The target was a (2Fe-2S) ferredoxin domain-containing protein from an unclassified Variovorax: MPASSPNPRIPNADALQTFKPRFAGLVAVCGDCQKRSSGPSKLKARDVQKELKRGLVRAPIRVRTVRCGCLGLCPKKAIAVGISAAGQPMLCAEVHNADEAAALPATVVAAWQP

The starting design was an 82-residue minibinder: SPPPTPEEEALFNQARNAVEMIVEDGADELIAEVAELLDKLPISLLEEMIQENAEMAAEQPQHAEKRNLIIAMTREALARKQ

Co-folded model of the target and the binder:
């Protein structure tokens, strides 16, 4: 994956152009899971996101970790996490507690094979 | 000049990930780690670090102070290689 420079952009009011972003991995943590009655009682999306950011510092690709709305998953007692990277299959994870949140970064990095 | 090795690219991305935590989350404990990573990068990637952070500082001025710190650190690492 190129990690060096973003593609140049030329604004055009008449056409939408796309470009290569600065990141090669995108991890989205569902902020809606904790709001459901079947969702986790203690685990919060903000804390899952923080654990992922901390653990993904050592990732070999540039990773953007964000909070998002509903991913269309309804895990019981868990926070849903969507995982995407350039050239890799889409994956999801269901995080049930703080220990799983702390362990998820290694799983994410392992899923991103050259 | 030769392209960065896969190992150098990985270190570059680790530095970029740490920089964003410093800038966005106030993770100032990572500043020393970034300095160490920068010393392992080839000149071409140090120049990329400077350019990227300058562009991002212009795009989001609320983060310019910390990005200017990263730029200064990167220039120091660059000077040590030249």
């Amino acid at each position: 994956m190129p990690a060096s420079s973003p593609n140049p952009r030329i604004p055009n009011a008449d056409a939408l152009q796309t470009f290569k972003p600065r990141f090669a991995g995108l991890v989205a943590v569902c902020g809606d899971c904790q709001k459901r009655s079947s969702g986790p009682s203690k685990l919060k999306a903000r804390d899952v996101q923080k654990e992922l950011k901390r653990g993904l510092v050592r990732a070999p690709i540039r990773v953007r970790t964000v909070r998002c709305g509903c991913l269309g998953l309804c895990p019981k007692k868990a926070i849903a996490v969507g995982i995407s990277a350039a050239g890799q299959p889409m994956l999801c994870a269901e995080v049930h507690n703080a220990d799983e949140a702390a362990a998820l970064p290694a799983t994410v990095v392992a899923a991103w094979q050259p | 000049s030769p392209p960065p090795t896969p190992e150098e690219e990985a270190l570059f991305n680790q530095a970029r990930n740490a920089v964003e935590m410093i800038v966005e989350d106030g993770a100032d404990e990572l500043i020393a780690e970034v300095a160490e990573l920068l010393d392992k990068l080839p000149i071409s990637l140090l120049e990329e670090m400077i350019q990227e952070n300058a562009e991002m500082a212009a795009e989001q001025p609320q983060h310019a102070e910390k990005r200017n710190l990263i730029i200064a650190m990167t220039r120091e690492a660059l000077a040590r290689k030249q």

The site centred on a target loop, R58 to R62, flanked by a helix carrying K53 to V57 and a strand carrying V63 and R64, with R22 on a separate loop. It was rich in positive charge and exposed backbone. The binder laid its first helix along it, while glutamates on its second and third helices paired with target R58 and R22.

All structures and binding effects here were computed, not measured. Each step was compared with the parent, the best design up to that point.

## Step 1: position 13

The first substitution was N to T at position 13. The binder's N13 hydrogen-bonded to the backbone of target P60 and lay against P60, I61 and R62. Predicted affinity fell sharply, and the variant could not be placed reliably. Threonine branches right beside the backbone, a shape that may fit poorly so close to the loop.

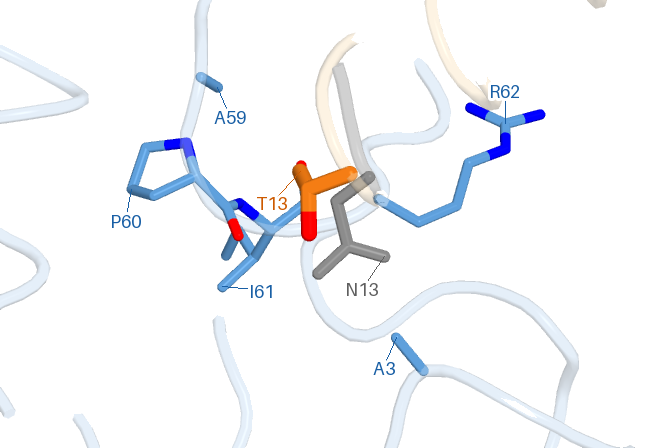
N to T at position 13, overlaid on the parent's pose near target P60, I61 and R62, with the old side chain gray, the new one orange and the target blue. The close-ups each come from a single predicted structure, whose polar contacts are dashed; only those that persist from model to model count as bonds in the text.

## Step 2: position 9

E to R at position 9 reversed the charge of a residue that only grazed target P60. Predicted binding was essentially unchanged. Arginine made equally little contact, suggesting that charge mattered little at this edge.

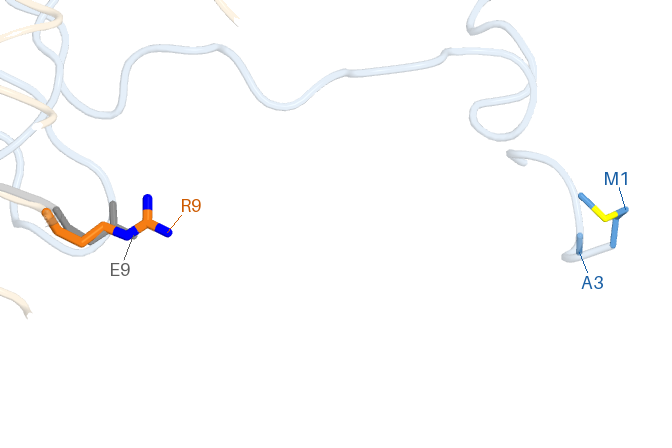
E to R at position 9, with target M1 and A3.

## Step 3: position 17

Next came N to Y at position 17. The asparagine hydrogen-bonded to the backbone of target L56, I61 and V63, as well as to R62, and rested against V57 and R62. The variant was a far poorer predicted binder, with no dependable binding mode. A bulky ring probably could not reproduce the small amide's backbone bonds.

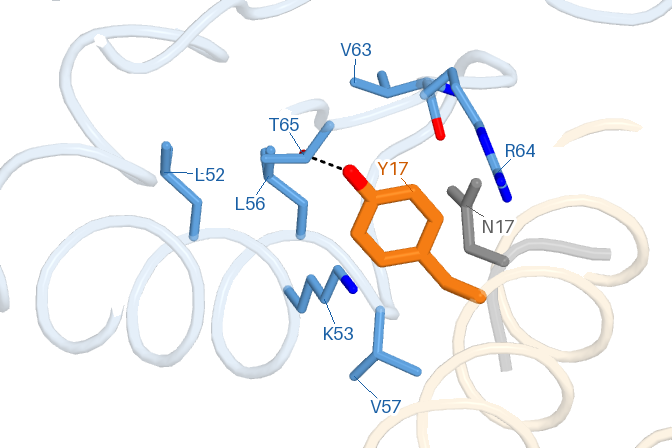
N to Y at position 17, with target L56, V57 and V63.

## Step 4: position 18

A to F at position 18 enlarged a side chain that just brushed target V57. It underperformed in silico. Phenylalanine did reach V57 and R58, but its rigid ring may have sat awkwardly against them.

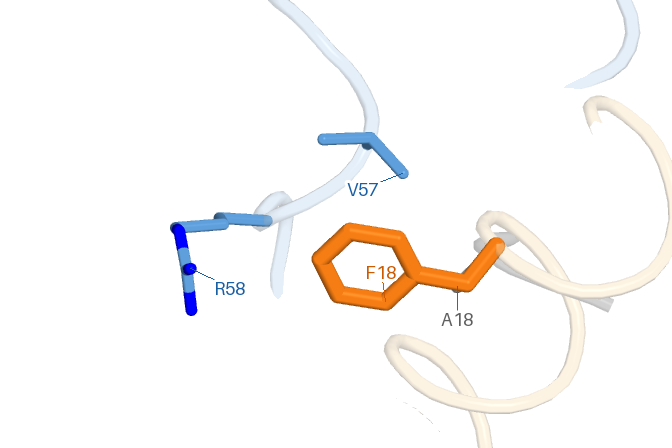
A to F at position 18, with target V57 and R58.

## Step 5: position 13

N to L at position 13 replaced the amide bonded to target P60 with a hydrocarbon of similar size. This was predicted to impair binding severely, and no convincing pose emerged. Leucine's forked tip is thicker than a flat amide and may have crowded the loop.

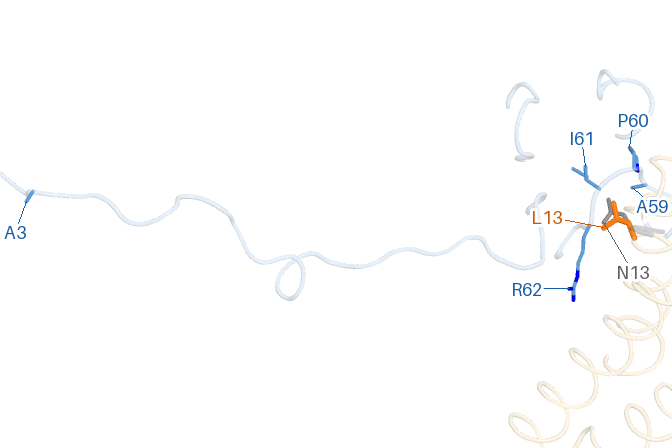
N to L at position 13, with target P60, I61 and R62.

## Step 6: position 16

The substitution was R to M at position 16. The binder's arginine hydrogen-bonded to the backbone of target R22, but also pressed against the like-charged R62. Predicted affinity rose, and the variant became the parent.

Methionine kept the contact with R62, and binder E52 gained salt bridges to target R22 and R62. Removing the repulsion probably outweighed the loss of the hydrogen bond and of some packing by binder E20, M21 and M56.

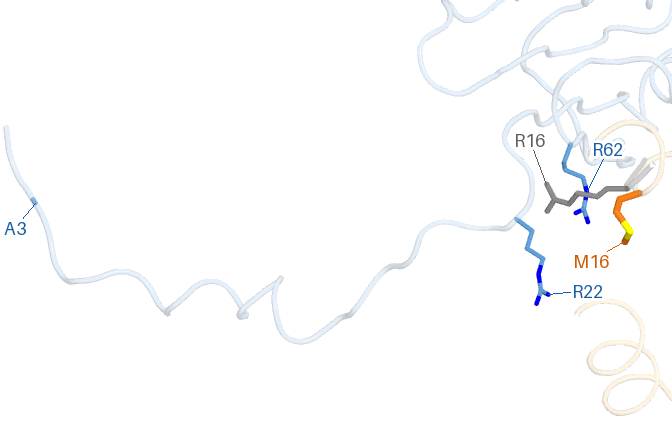
R to M at position 16, with target R22 and R62.

## Step 7: position 38

L to A at position 38 trimmed a second-helix residue that had no lasting contact with the target. The variant performed like the parent in silico. Alanine also stayed clear of the interface.

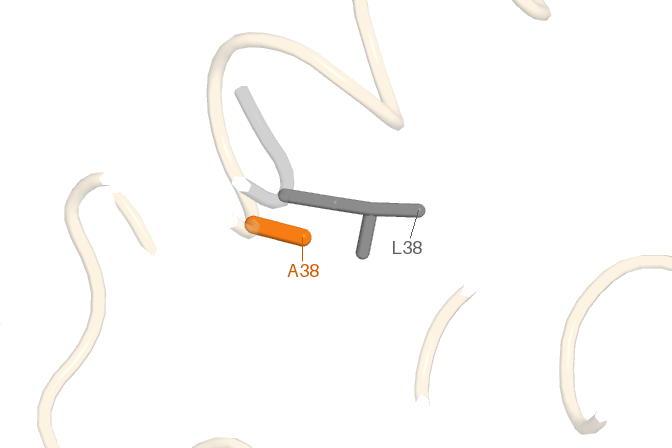
L to A at position 38, with no target residue close enough to draw.

## Step 8: position 67

R to L at position 67 removed a charge from the fourth helix, away from the target. Predicted affinity held steady. Leucine made no regular contact, and a new salt bridge between binder E20 and target R64 brought no evident benefit.

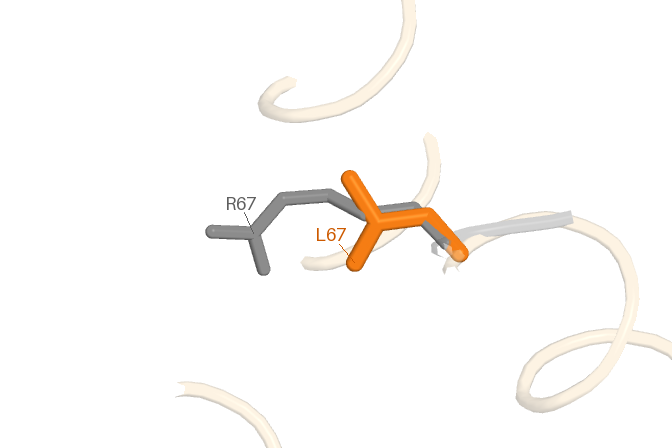
R to L at position 67, with no target residue nearby.

## Step 9: position 8

E to D at position 8 shortened a first-helix side chain that did not engage the target. The change was predicted to be neutral. Aspartate kept the charge and likewise found no partner.

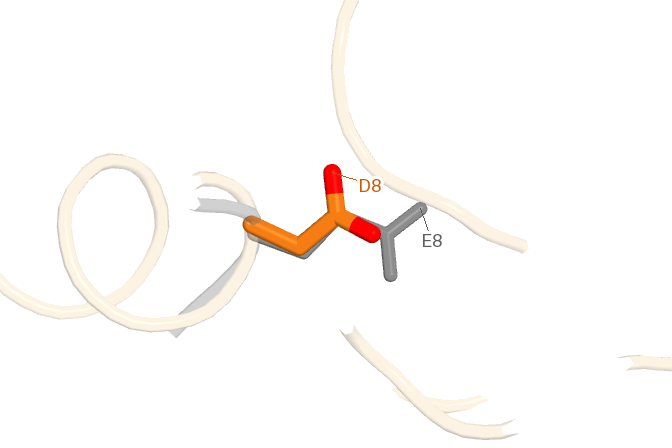
E to D at position 8, with no target residue in range.

## Step 10: position 16

M to L at position 16 exchanged the methionine lying against target R62 for another hydrophobic residue. The result was a poorer predicted binder. Leucine still touched R62, and binder E20 paired with target R64, so the contacts did not explain the decline. Methionine's longer, unbranched chain may follow the arginine more closely.

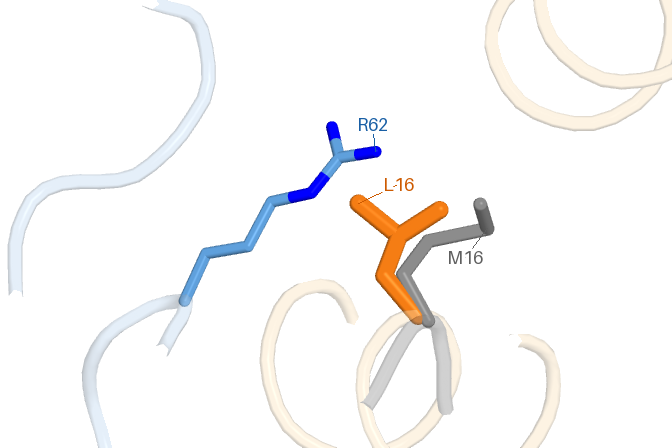
M to L at position 16, with target R62.

## Step 11: position 18

A to M at position 18 lengthened the alanine at the fringe of target V57. This variant outperformed the parent in silico and took its place.

Methionine settled against V57 and R58, and binder M21 regained contact with V57, although binder N17 lost its bond to target L56 and binder E29 a salt bridge to target R54. Phenylalanine had reached the same residues, so methionine's flexibility was the likely advantage.

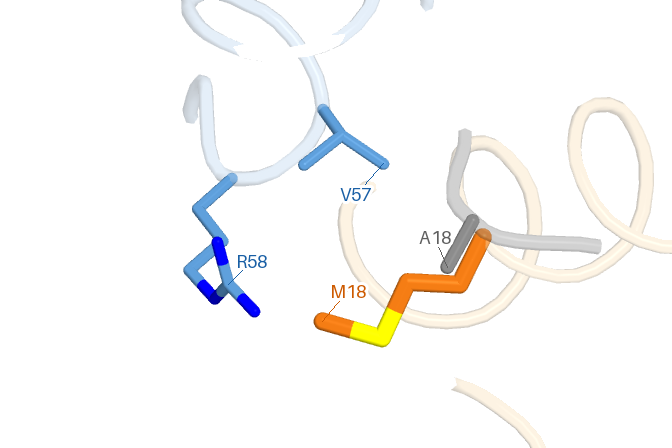
A to M at position 18, with target V57 and R58.

## Step 12: position 17

N to V at position 17 replaced an amide that now bonded to the backbone of target V57, I61 and V63. Predicted affinity dropped steeply, and the binding pose was uncertain. Valine is small but its side chain cannot hydrogen-bond, which suggested that the position needed the amide's chemistry as well as its size.

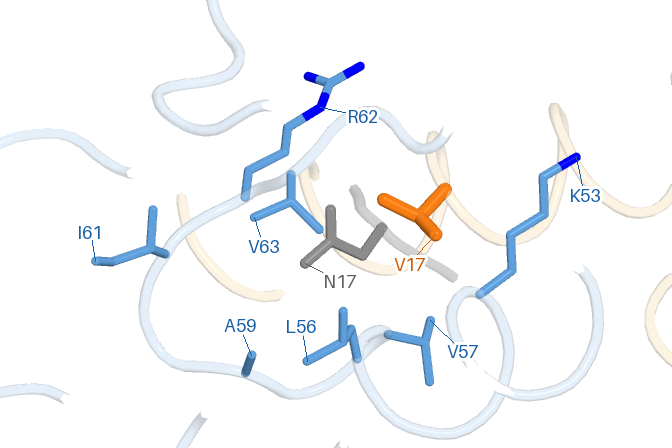
N to V at position 17, with target V57, I61 and V63.

## Step 13: position 16

M to R at position 16 put the original residue back in place of the methionine touching target R62. It was predicted to diminish binding. The bond to target R22's backbone returned, along with contacts from binder E20, M56 and E59. However, positive charge again sat beside R62, and binder E52 lost its salt bridges, supporting the idea that repulsion was costly here.

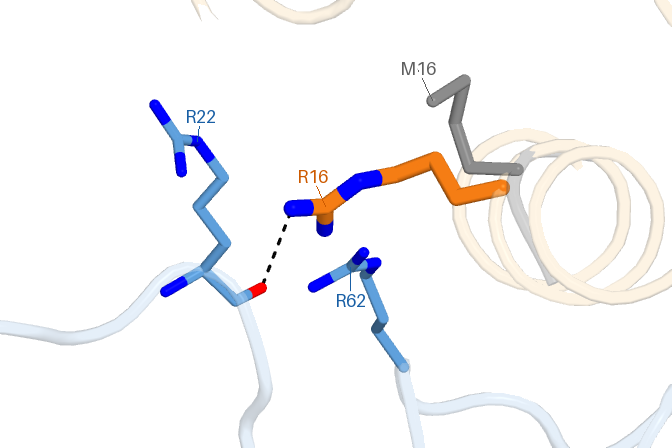
M to R at position 16, with target R22 and R62.

## Step 14: position 13

N to A at position 13 cut away the amide that bonded to target P60 and lay along I61 and R62. Predicted affinity stayed about the same. Alanine lost P60 but still touched I61 and R62. The hydrogen bond thus appeared dispensable, pointing to shape as the trouble with threonine and leucine.

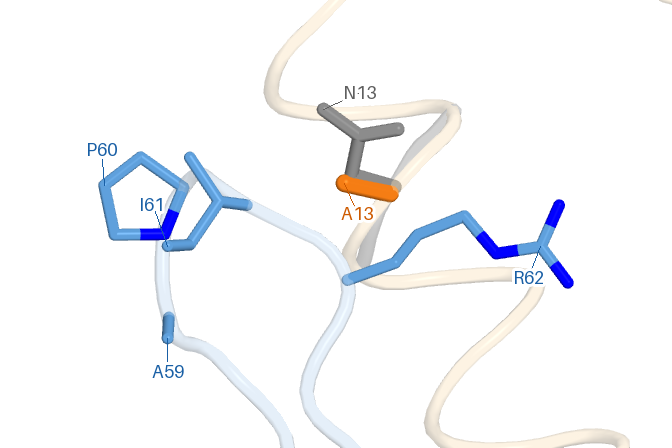
N to A at position 13, with target P60, I61 and R62.

## Step 15: position 14

Q to W at position 14 replaced a glutamine that lay against target R58 and hydrogen-bonded to its backbone. The variant underperformed by a wide margin in silico. Tryptophan bonded to the backbone of R58 and A59, and binder E29 paired with target R54, but binder A10 and N13 lost their packing against target P60. The large ring may have pried helix and loop apart.

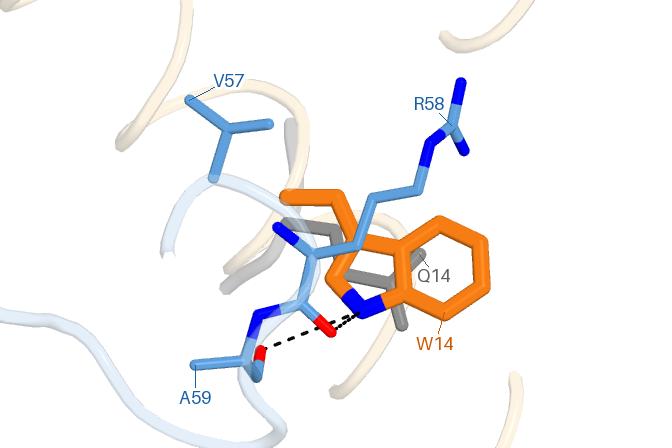
Q to W at position 14, with target V57, R58 and A59.

## Step 16: position 14

Q to N at position 14 shortened the side chain bonded to target R58 while keeping its amide. Predicted affinity fell. Asparagine still touched R58 and bonded to the backbone of both R58 and A59, so the contacts offered no clear explanation. Its shorter reach may have strained the geometry.

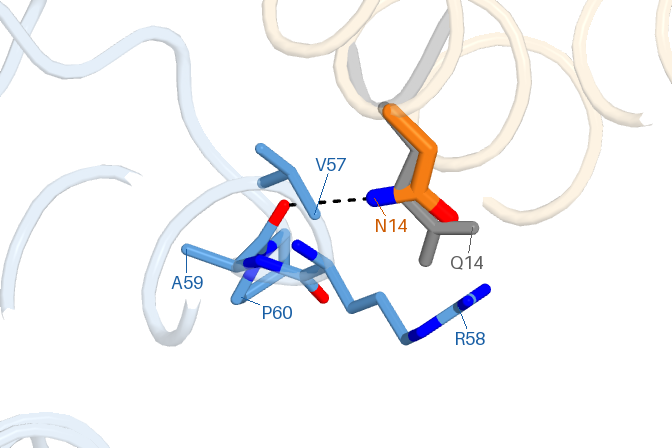
Q to N at position 14, with target R58, A59 and P60.

## Step 17: position 13

N to M at position 13 put a long, flexible chain where the amide had met target P60, I61 and R62. This was predicted to impair binding. Methionine touched the same residues without the hydrogen bond. Since alanine had managed without that bond, extra bulk was the likelier cause.

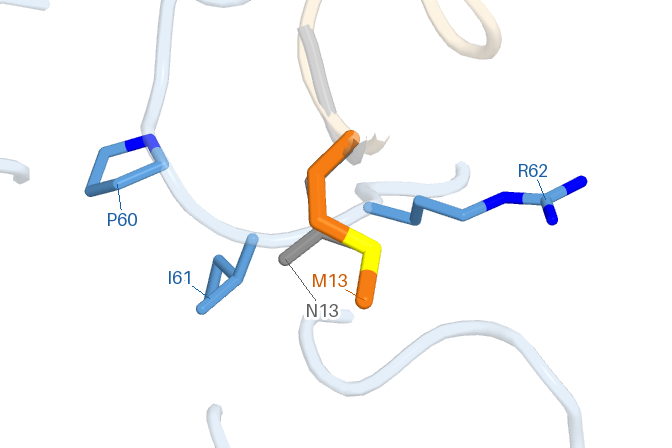
N to M at position 13, with target P60, I61 and R62.

## Step 18: position 13

N to L at position 13 again removed the amide bonded to target P60, now in the parent carrying M16 and M18. It was a much poorer predicted binder. This time leucine could be placed, against P60, I61 and R62. Its larger penalty than methionine's was consistent with a tight space that tolerated bulky branches least.

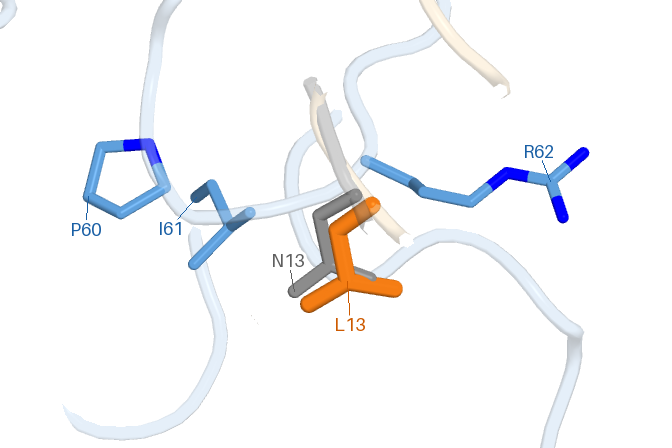
N to L at position 13, with target P60, I61 and R62.

## Step 19: position 14

Q to F at position 14 exchanged the glutamine bonded to target R58 for a nonpolar ring. Predicted affinity fell a long way. Phenylalanine lay against R58 and A59 without the hydrogen bond, and binder A10 lost contact with target P60. As with tryptophan, the ring seemed to disturb the neighbouring fit.

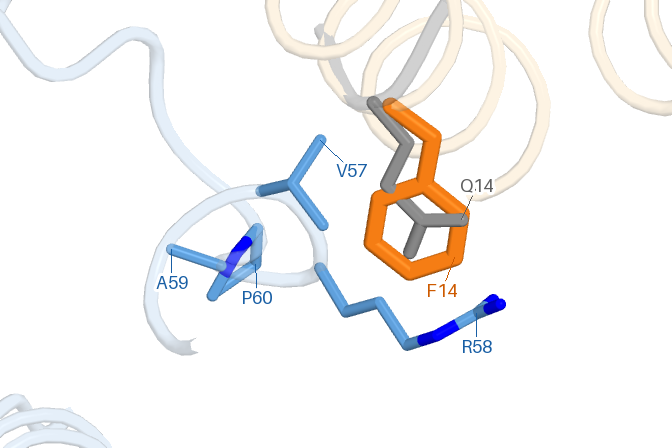
Q to F at position 14, with target R58, A59 and P60.

## The resulting design

The best design carried R to M at position 16 and A to M at position 18: SPPPTPEEEALFNQAMNMVEMIVEDGADELIAEVAELLDKLPISLLEEMIQENAEMAAEQPQHAEKRNLIIAMTREALARKQ

It far outperformed the starting design in silico, and its interface was predicted with confidence.

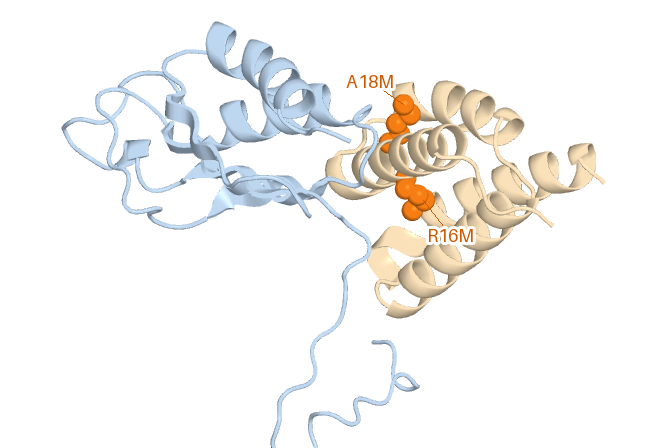
The final complex, with the target pale blue, the binder pale orange and the side chains that differ from the start as orange spheres.

Against this target, the predictions favored a first helix fitted closely to the loop, with binder N17 bonding to the backbone of target V57, I61 and V63, and binder Q14 to that of R58. Position 13 suited asparagine or alanine. Flexible, uncharged methionines did best at position 16, against target R62, and position 18, against target V57 and R58.

Around this core, binder A10 met target P60, binder M21 covered target K53, R54 and V57, and the binder's acidic E24, D25, E33, E52 and E55 paired with the target's lysine and arginines, though none of these was varied. The predictions disfavored positive charge or leucine at 16, aromatic rings at 14, 17 and 18, a shorter amide at 14, valine at 17, and threonine or bulky hydrophobic residues at 13.